The starting design is a three-helix minibinder of 67 residues, modelled against the transcriptional regulator MraZ from Chloroflexota (possibly a single domain of it). None of the binders here has been made or assayed, so every structure and binding effect is a prediction.

Target: MFCSEYEHTLDTKGRVFIPARHREELGETVFIGRGMDGQLNVYPKAVWEDMAGRLAQANQARPTIRNASRFVFSATEYELDRQGRVLISASLRRFADLGSDVVILGNNDHVEIWSRERWQETCDRVLAQGRDSSDDTTKLSELALSL

Starting design: ISAEKMEEIEYLLMKIVIDAAKKPKPEIRIIYNELLRIRAILFSKISNPEYRATIQDYVDAVKSMLN

Predicted complex (target, then binder):
């Protein structure tokens, strides 16, 4: 299980250090893709392969699911170097608006990489709304009841 | 219902489907049962057939992961 939050820097070549706590569970090969909230998601290879297979199965007869599939299937394979860093592509850095300051956090079965500014804005929005993080089925149930 | 409200619904459905794809089958079954209850509420309030078909597609995607 991935948990914790770390502040790190993106170096001039676009590399980010993955905390040692996360490297053991991630392995040397990871998949990095676009997250739905504007972050990057970093998956262990086995987790990504399992998830992608299930989503591909769900997608083959349901074109509406294609948008969700694009978030997952756009992920590509990356290797951590000997120092535990991963080179984030320019396109992924633009997607997540990564500057020199990044936040790396665990989120259960994957790791997330955020722009520090976007993470701060996200935290501020949650506090301004006065709600904690509830799971997505609870959020959807509440939305449905409020209609 | 407004198109903006439907976008919020679809956003959450997409997150639920992606999350379900990561889970072991007993947890996927729990998610699926919750989606069936939520669908009943949504269909009681949404008559637009395109919106209903979209919601059903997400429910069916989670169901397919149980096979």
């Amino acid at each position: 299980m991935f948990c914790s939050e770390y502040e790190h820097t993106l170096d001039t070549k676009g590399r980010v250090f993955i905390p040692a706590r996360h490297r053991e569970e991630l392995g040397e090969t990871v998949f990095i893709g676009r997250g739905m909230d504007g972050q990057l998601n970093v998956y262990p290879k086995a987790v990504w392969e399992d998830m992608a297979g299930r989503l591909a199965q769900a997608n083959q007869a349901r074109p509406t699911i294609r948008n969700a599939s694009r978030f997952v299937f756009s992920a590509t394979e990356y290797e951590l170097d000997r120092q535990g860093r991963v080179l984030i592509s320019a396109s992924l850095r633009r997607f997540a608006d990564l500057g020199s300051d990044v936040v790396i956090l665990g989120n259960n079965d994957h790791v997330e990489i955020w722009s520090r500014e976007r993470w701060q804005e996200t935290c501020d929005r949650v506090l301004a709304q006065g709600r904690d993080s509830s799971d997505d089925t609870t959020k959807l149930s509440e939305l449905a009841l409020s209609l | 219902i407004s198109a903006e409200k439907m976008e919020e619904i679809e956003y959450l459905l997409m997150k639920i489907v992606i999350d379900a794809a990561k889970k072991p089958k007993p947890e996927i079954r729990i998610i699926y049962n919750e989606l069936l209850r939520i669908r009943a509420i949504l269909f009681s309030k949404i008559s637009n057939p395109e919106y209903r078909a979209t919601i059903q597609d997400y429910v069916d995607a989670v169901k397919s992961m149980l096979n």

Binder helix 1 makes most of the contacts, running from the target's Leu143 and Leu140 past Met36 and Ala68 to Met51. Helix 2 leans on the target's C-terminal helix, and helix 3 sits by its Arg62, Thr64 and Ile65. Each trial mutates the working design, the best so far.

## Trial 1

K5L replaces a lysine resting on the target's Leu143 and Leu147, I18R an isoleucine against its Met36, Ala68 and Val72, and A21K an alanine by its Met51 and Arg54. Scoring these suggests much poorer binding. No reliable pose emerges. Burying arginine among nonpolar groups may be costly, as may bringing lysine near the target's Arg54.

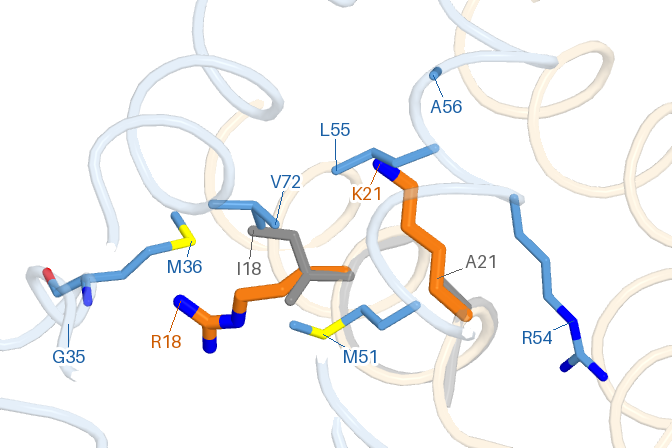
I18R and A21K on the earlier pose near target Met36, Arg54 and Val72, with old side chains gray, new ones orange and target residues blue. Dashes in these pictures mark polar contacts in a single prediction; the text follows the consensus of the predictions, so the two can differ.

## Trial 2

K5L returns, with M14L and K22E. Binder Met14 touches the target's Met36, Asn67 and Ala68, while Lys22 salt-bridges its Asp109 and hydrogen-bonds to its His110. With these in place, the binder appears to outbind the starting design, and this becomes the working design.

Leu14 keeps the same neighbors, and Leu5 only grazes the target's leucines. Glu22 retains the hydrogen bond but faces a like charge. New salt bridges, from binder Lys23 to target Asp109 and binder Asp57 to target Arg62, may compensate.

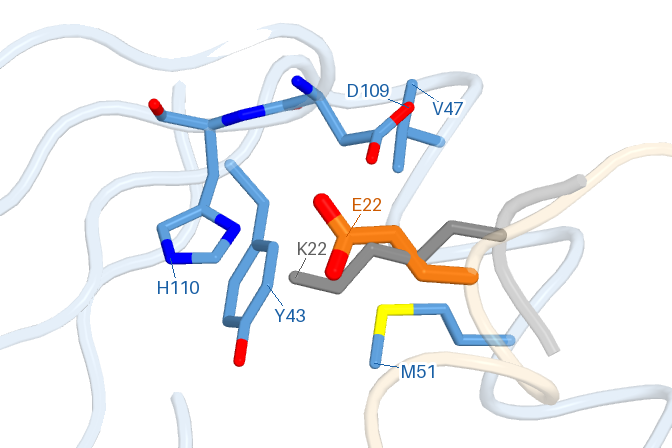
K22E beside target Met51, Asp109 and His110.

## Trial 3

E8D shortens a side chain touching the target's Leu143, E34A changes one without steady contact, and Y58R replaces a ring against its Thr64. Against the working design, this set likely loses heavily on binding. Its placement is uncertain, perhaps because the new arginine is repelled by the target's Arg62.

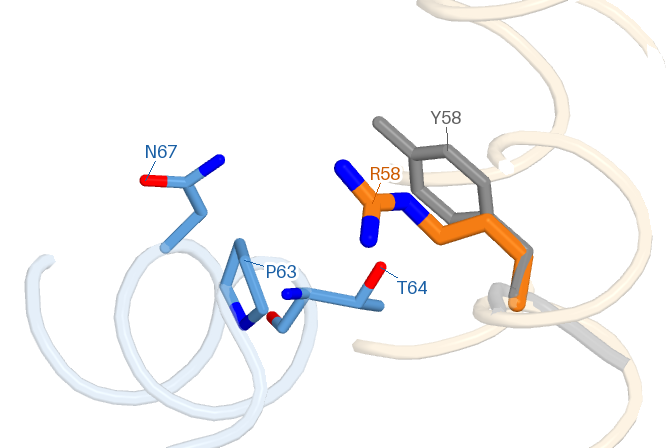
Y58R on the earlier pose, near target Pro63, Thr64 and Asn67.

## Trial 4

L14S alters the contact with the target's Met36, Asn67 and Ala68, E22T that with its Met51, Asp109 and His110, and I28W that with its Arg54. If the binder takes these on, its engagement will likely be impaired.

Ser14 only brushes the target's Asn67, Thr22 makes a backbone hydrogen bond with its Tyr43, and Trp28 finds no steady partner. Serine is probably too small and polar to cover leucine's patch.

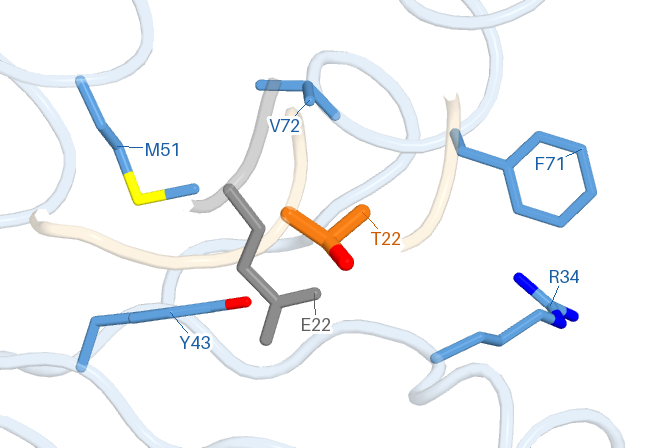
E22T near target Tyr43, Met51 and Phe71, with the old binder laid onto the new pose.

## Trial 5

K15F replaces a lysine salt-bridged to the target's Asp37 and Asp136. L35Y enlarges a residue grazing its Leu140, and I38W one nestled against its Thr137, Leu140 and Ser141. Scoring the trio suggests far weaker binding. The model cannot settle on a pose. Phenylalanine cannot pair with aspartates, and the other rings may crowd the target's helix.

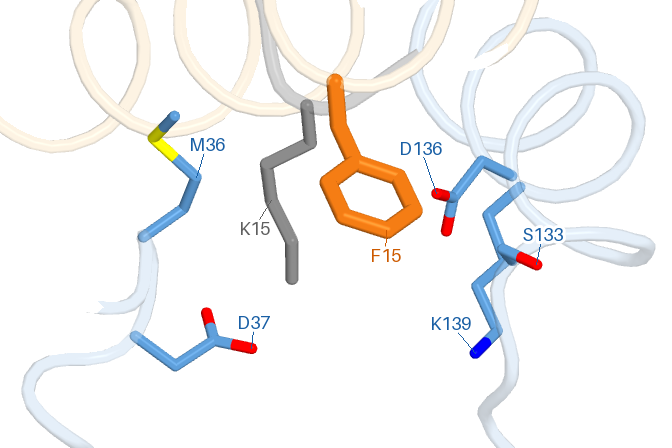
K15F near target Met36, Asp37 and Asp136.

## Trial 6

L14F puts a ring at the contact with the target's Met36 and Ala68. K23R and D60Y change the salt-bridge partners of its Asp109 and Arg62, respectively. With these in place, the binder appears to underperform the working design by a wide margin. No dependable pose remains, so crowding by Phe14 and a lost charge pair are only candidate explanations.

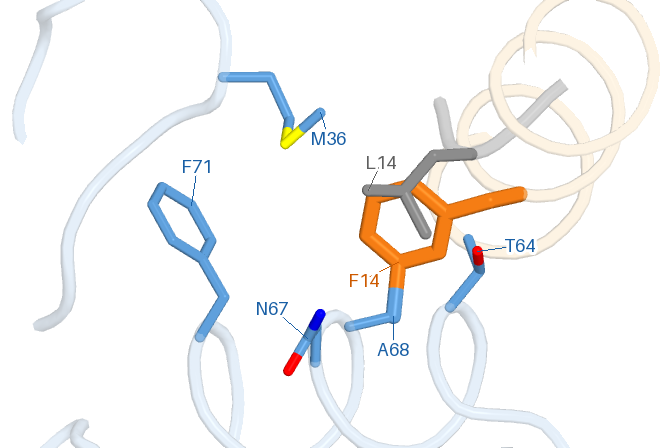
L14F among target Met36, Thr64, Ala68 and Phe71.

## Trial 7

K15R changes the lysine bridging the target's Asp37 and Asp136, I18M the isoleucine against its Met36, Ala68 and Phe71, and D19E a residue without steady contact. Against the working design, this set likely wins on binding by a large margin, and all three mutations carry forward.

Arg15 keeps both salt bridges, and lysine's close approach to the target's Lys139 is gone. Met18 reaches the target's Leu55, and binder Leu14 gains its Ile65, although Glu19 sits near its like-charged Asp136. Arginine's broad charged group and methionine's flexibility may fit better, but neither is tested alone.

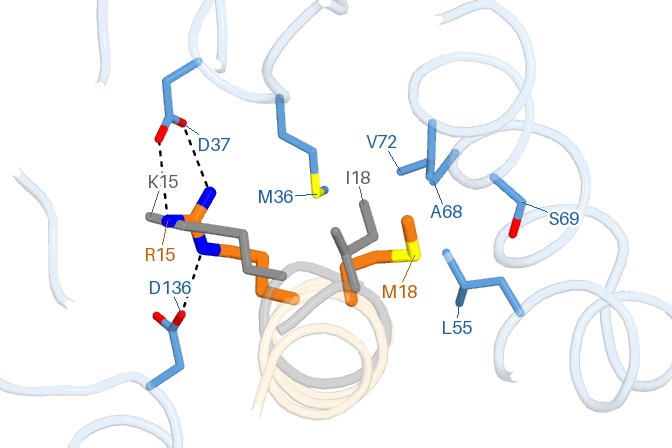
K15R and I18M near target Met36, Asp37, Leu55, Ala68 and Asp136.

## Trial 8

E22M removes the glutamate hydrogen-bonded to the target's His110, while I28T and M65F change residues resting on its Arg54. If the binder adopts these, its engagement will likely weaken.

Met22 touches the target's Tyr43, Met51 and His110, Thr28 hydrogen-bonds to its Arg54, and Phe65 extends to its Leu55 and Ala58. These gains leave the result unexplained, though the lost hydrogen bond to the target's His110 may matter.

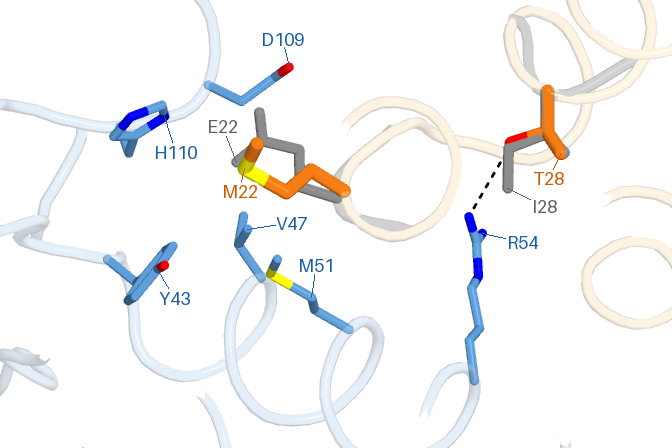
E22M and I28T near target Met51, Arg54 and His110.

## Trial 9

R15N and K23D replace the positive partners of the target's Asp37, Asp136 and Asp109, and V17F enlarges a valine touching its Ile65. Scoring these suggests much poorer binding. The complex has no trustworthy arrangement, plausibly because those aspartates lose their counter-charges and one now faces another acid.

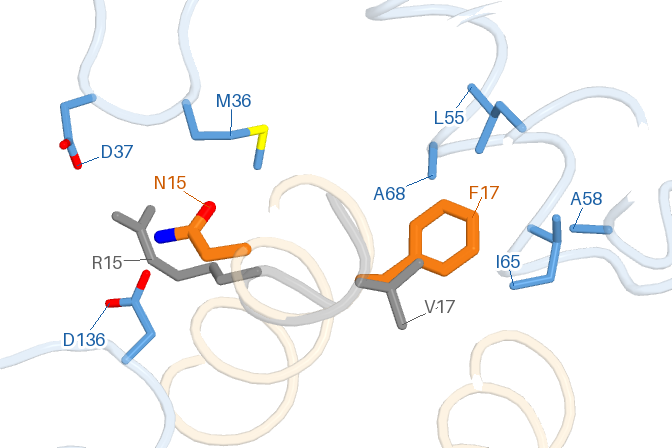
R15N and V17F near target Asp37, Ile65 and Asp136.

## Trial 10

I9L reshapes a contact with the target's Leu140 and Leu143, E10A removes the glutamate salt-bridged to its Arg62, and I31G strips a side chain skimming its Thr137. With these in place, the binder appears to fall far short of the working design.

Leu9 keeps only the target's Leu143, Ala10 and Gly31 make no steady contact, and binder Leu5 loses its contacts. Besides these losses, glycine may destabilize helix 2.

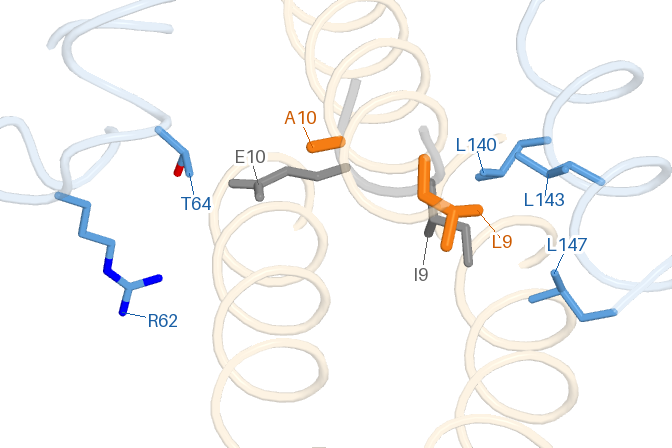
I9L and E10A near target Arg62, Leu140 and Leu143.

## Trial 11

M18F changes the contact with the target's Met36, Leu55 and Ala68. E22S and Y58F alter the hydrogen-bond partners of its His110 and Thr64, respectively. Against the working design, this set likely loses on binding.

Both hydrogen bonds vanish. Phe18 reaches toward the target's Val72 and Phe73, while binder Leu14 and Val17 leave its Ile65, suggesting that the ring may shift helix 1.

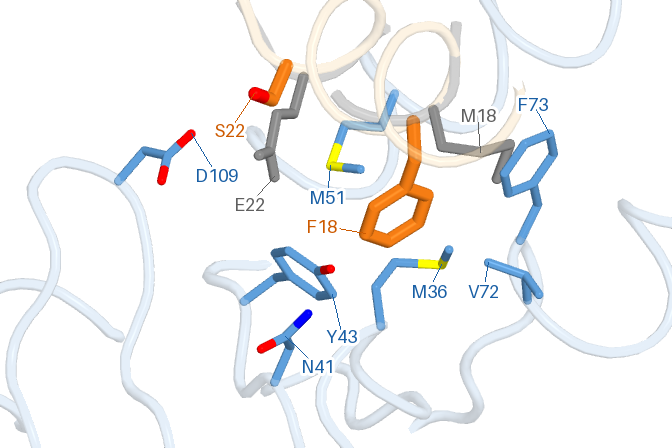
M18F and E22S near target Met36, Met51, Val72 and Phe73.

## Trial 12

L14Q replaces the leucine against the target's Met36, Thr64, Ile65 and Ala68. R15K changes the partner of its Asp37 and Asp136, and E22M that of its His110. If the binder takes these on, its engagement will likely be severely impaired. The pose becomes unreliable. Lys15 and Met22 have each appeared in posed complexes, which casts suspicion on polar Gln14.

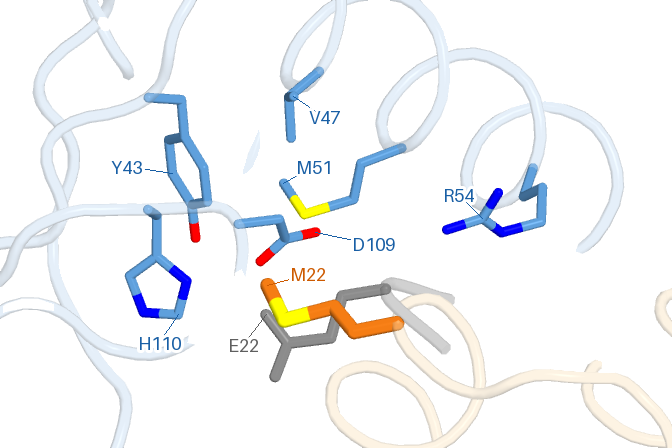
E22M near target Met51, Asp109 and His110.

## Trial 13

I1Y changes a contact with the target's Leu147, L14M the one spanning its Met36 to Ile65, and I28M one with its Arg54. Scoring these suggests far poorer binding.

Tyr1 and Met28 keep their partners, but Met14 misses the target's Ile65, and binder Glu22 loses its hydrogen bond to target His110. These modest changes do not fully explain so large a drop.

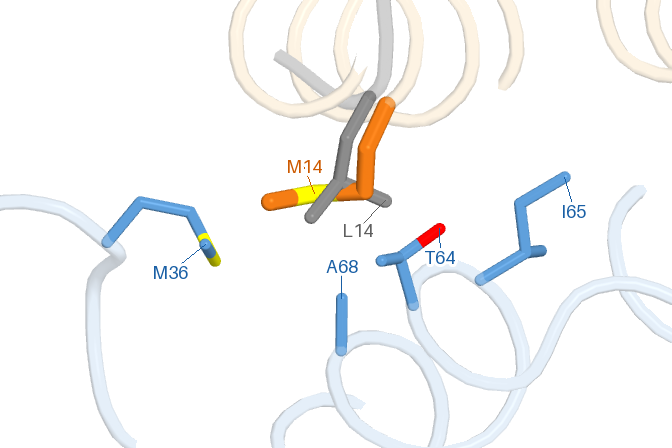
L14M among target Met36, Thr64, Ile65 and Ala68.

## Trial 14

E19K reverses a negative charge near the target's Asp136, while L42M and T54W change residues touching its Ala144 and Arg62, respectively. With these in place, the binder appears to underperform the working design.

Lys19 salt-bridges the target's Asp136, and Met42 and Trp54 keep their partners, though binder Val17 loses target Ile65. The cause is unclear, but a new charge pair evidently does not guarantee a predicted gain.

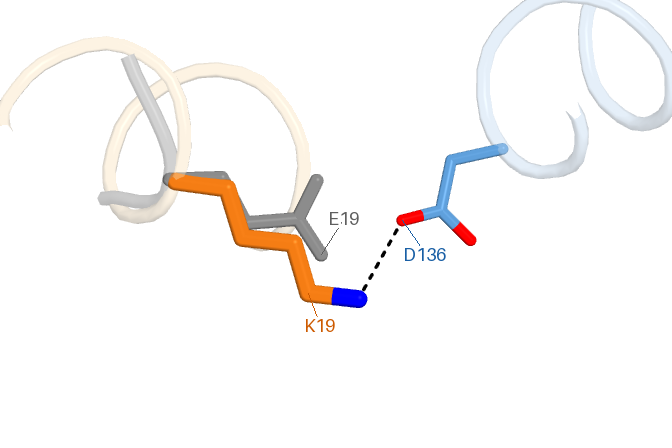
E19K beside target Asp136.

## Trial 15

E22K reverses the charge beside the target's Asp109 and His110. T54A trims a contact with its Arg62, and Y58D replaces the tyrosine that meets its Arg62, Thr64 and Ile65. Against the working design, this set likely loses badly on binding. No firm pose is found. The starting design accommodates Lys22, so the loss of the ring at binder position 58 is a likelier cause.

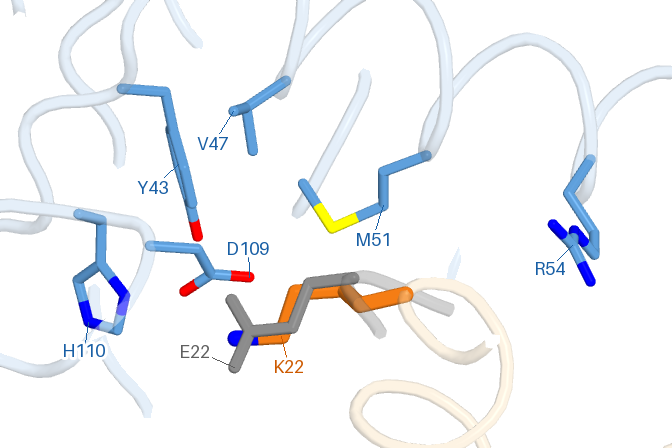
E22K near target Met51, Asp109 and His110.

## Trial 16

L5K changes the contact with the target's Leu143 and Leu147, Y11H a light one with its Met36 and Asp37, and L35A a residue without steady contact. If the binder takes these on, its engagement will likely suffer greatly. The model cannot place it reliably. The contacts explain little, since the starting design also has Lys5, but Ala35 might loosen the binder's own fold.

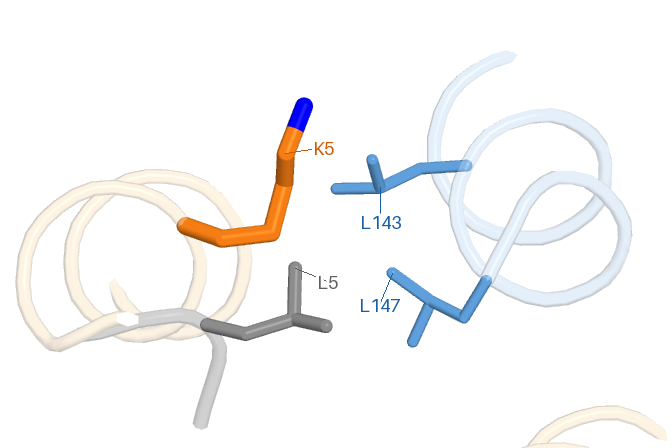
L5K beside target Leu143 and Leu147.

## What the predictions favor

The best design comes from trial 7 and carries K5L, M14L, K15R, I18M, D19E and K22E. It is predicted to bind far better than the start, with a confidently modelled interface.

Final design: ISAELMEEIEYLLLRIVMEAAEKPKPEIRIIYNELLRIRAILFSKISNPEYRATIQDYVDAVKSMLN

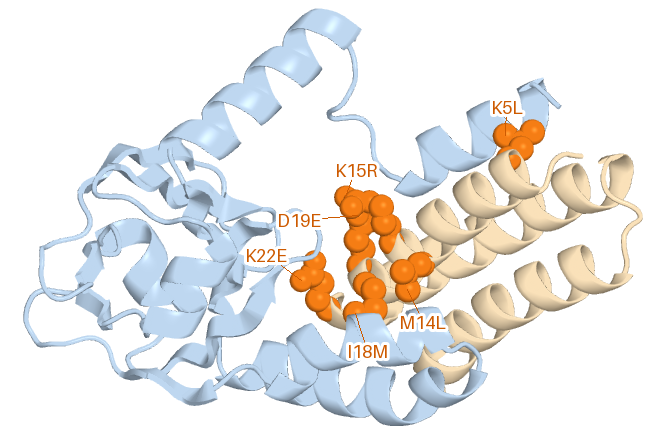
The final complex, with the target pale blue, the binder pale orange and side chains that differ from the start as orange spheres.

Because mutations come in groups, individual preferences are inferences. The predictions favor medium-sized nonpolar side chains at the center of helix 1, with binder Leu14 and Met18 covering the target's Met36, Leu55, Ile65 and Ala68. A second nonpolar patch joins binder Ile9, Leu12, Leu13, Ile16, Ile38 and Ile41 to the target's C-terminal helix around Leu140 to Leu145.

Around these patches, the models favor positive binder residues facing the target's acids: Arg15 for Asp37 and Asp136, and Lys23 for Asp109. Binder Glu10 and Asp57 answer the target's Arg62, while binder Glu22 and Tyr58 hydrogen-bond to its His110 and Thr64.

The predictions disfavor polar or aromatic replacements at binder positions 14 and 18, loss of the positive charge at 15, and removal of the tyrosine at 58. Extra contacts at the rim bring no predicted gain in the variants that also give up these hydrogen bonds or disturb the central packing.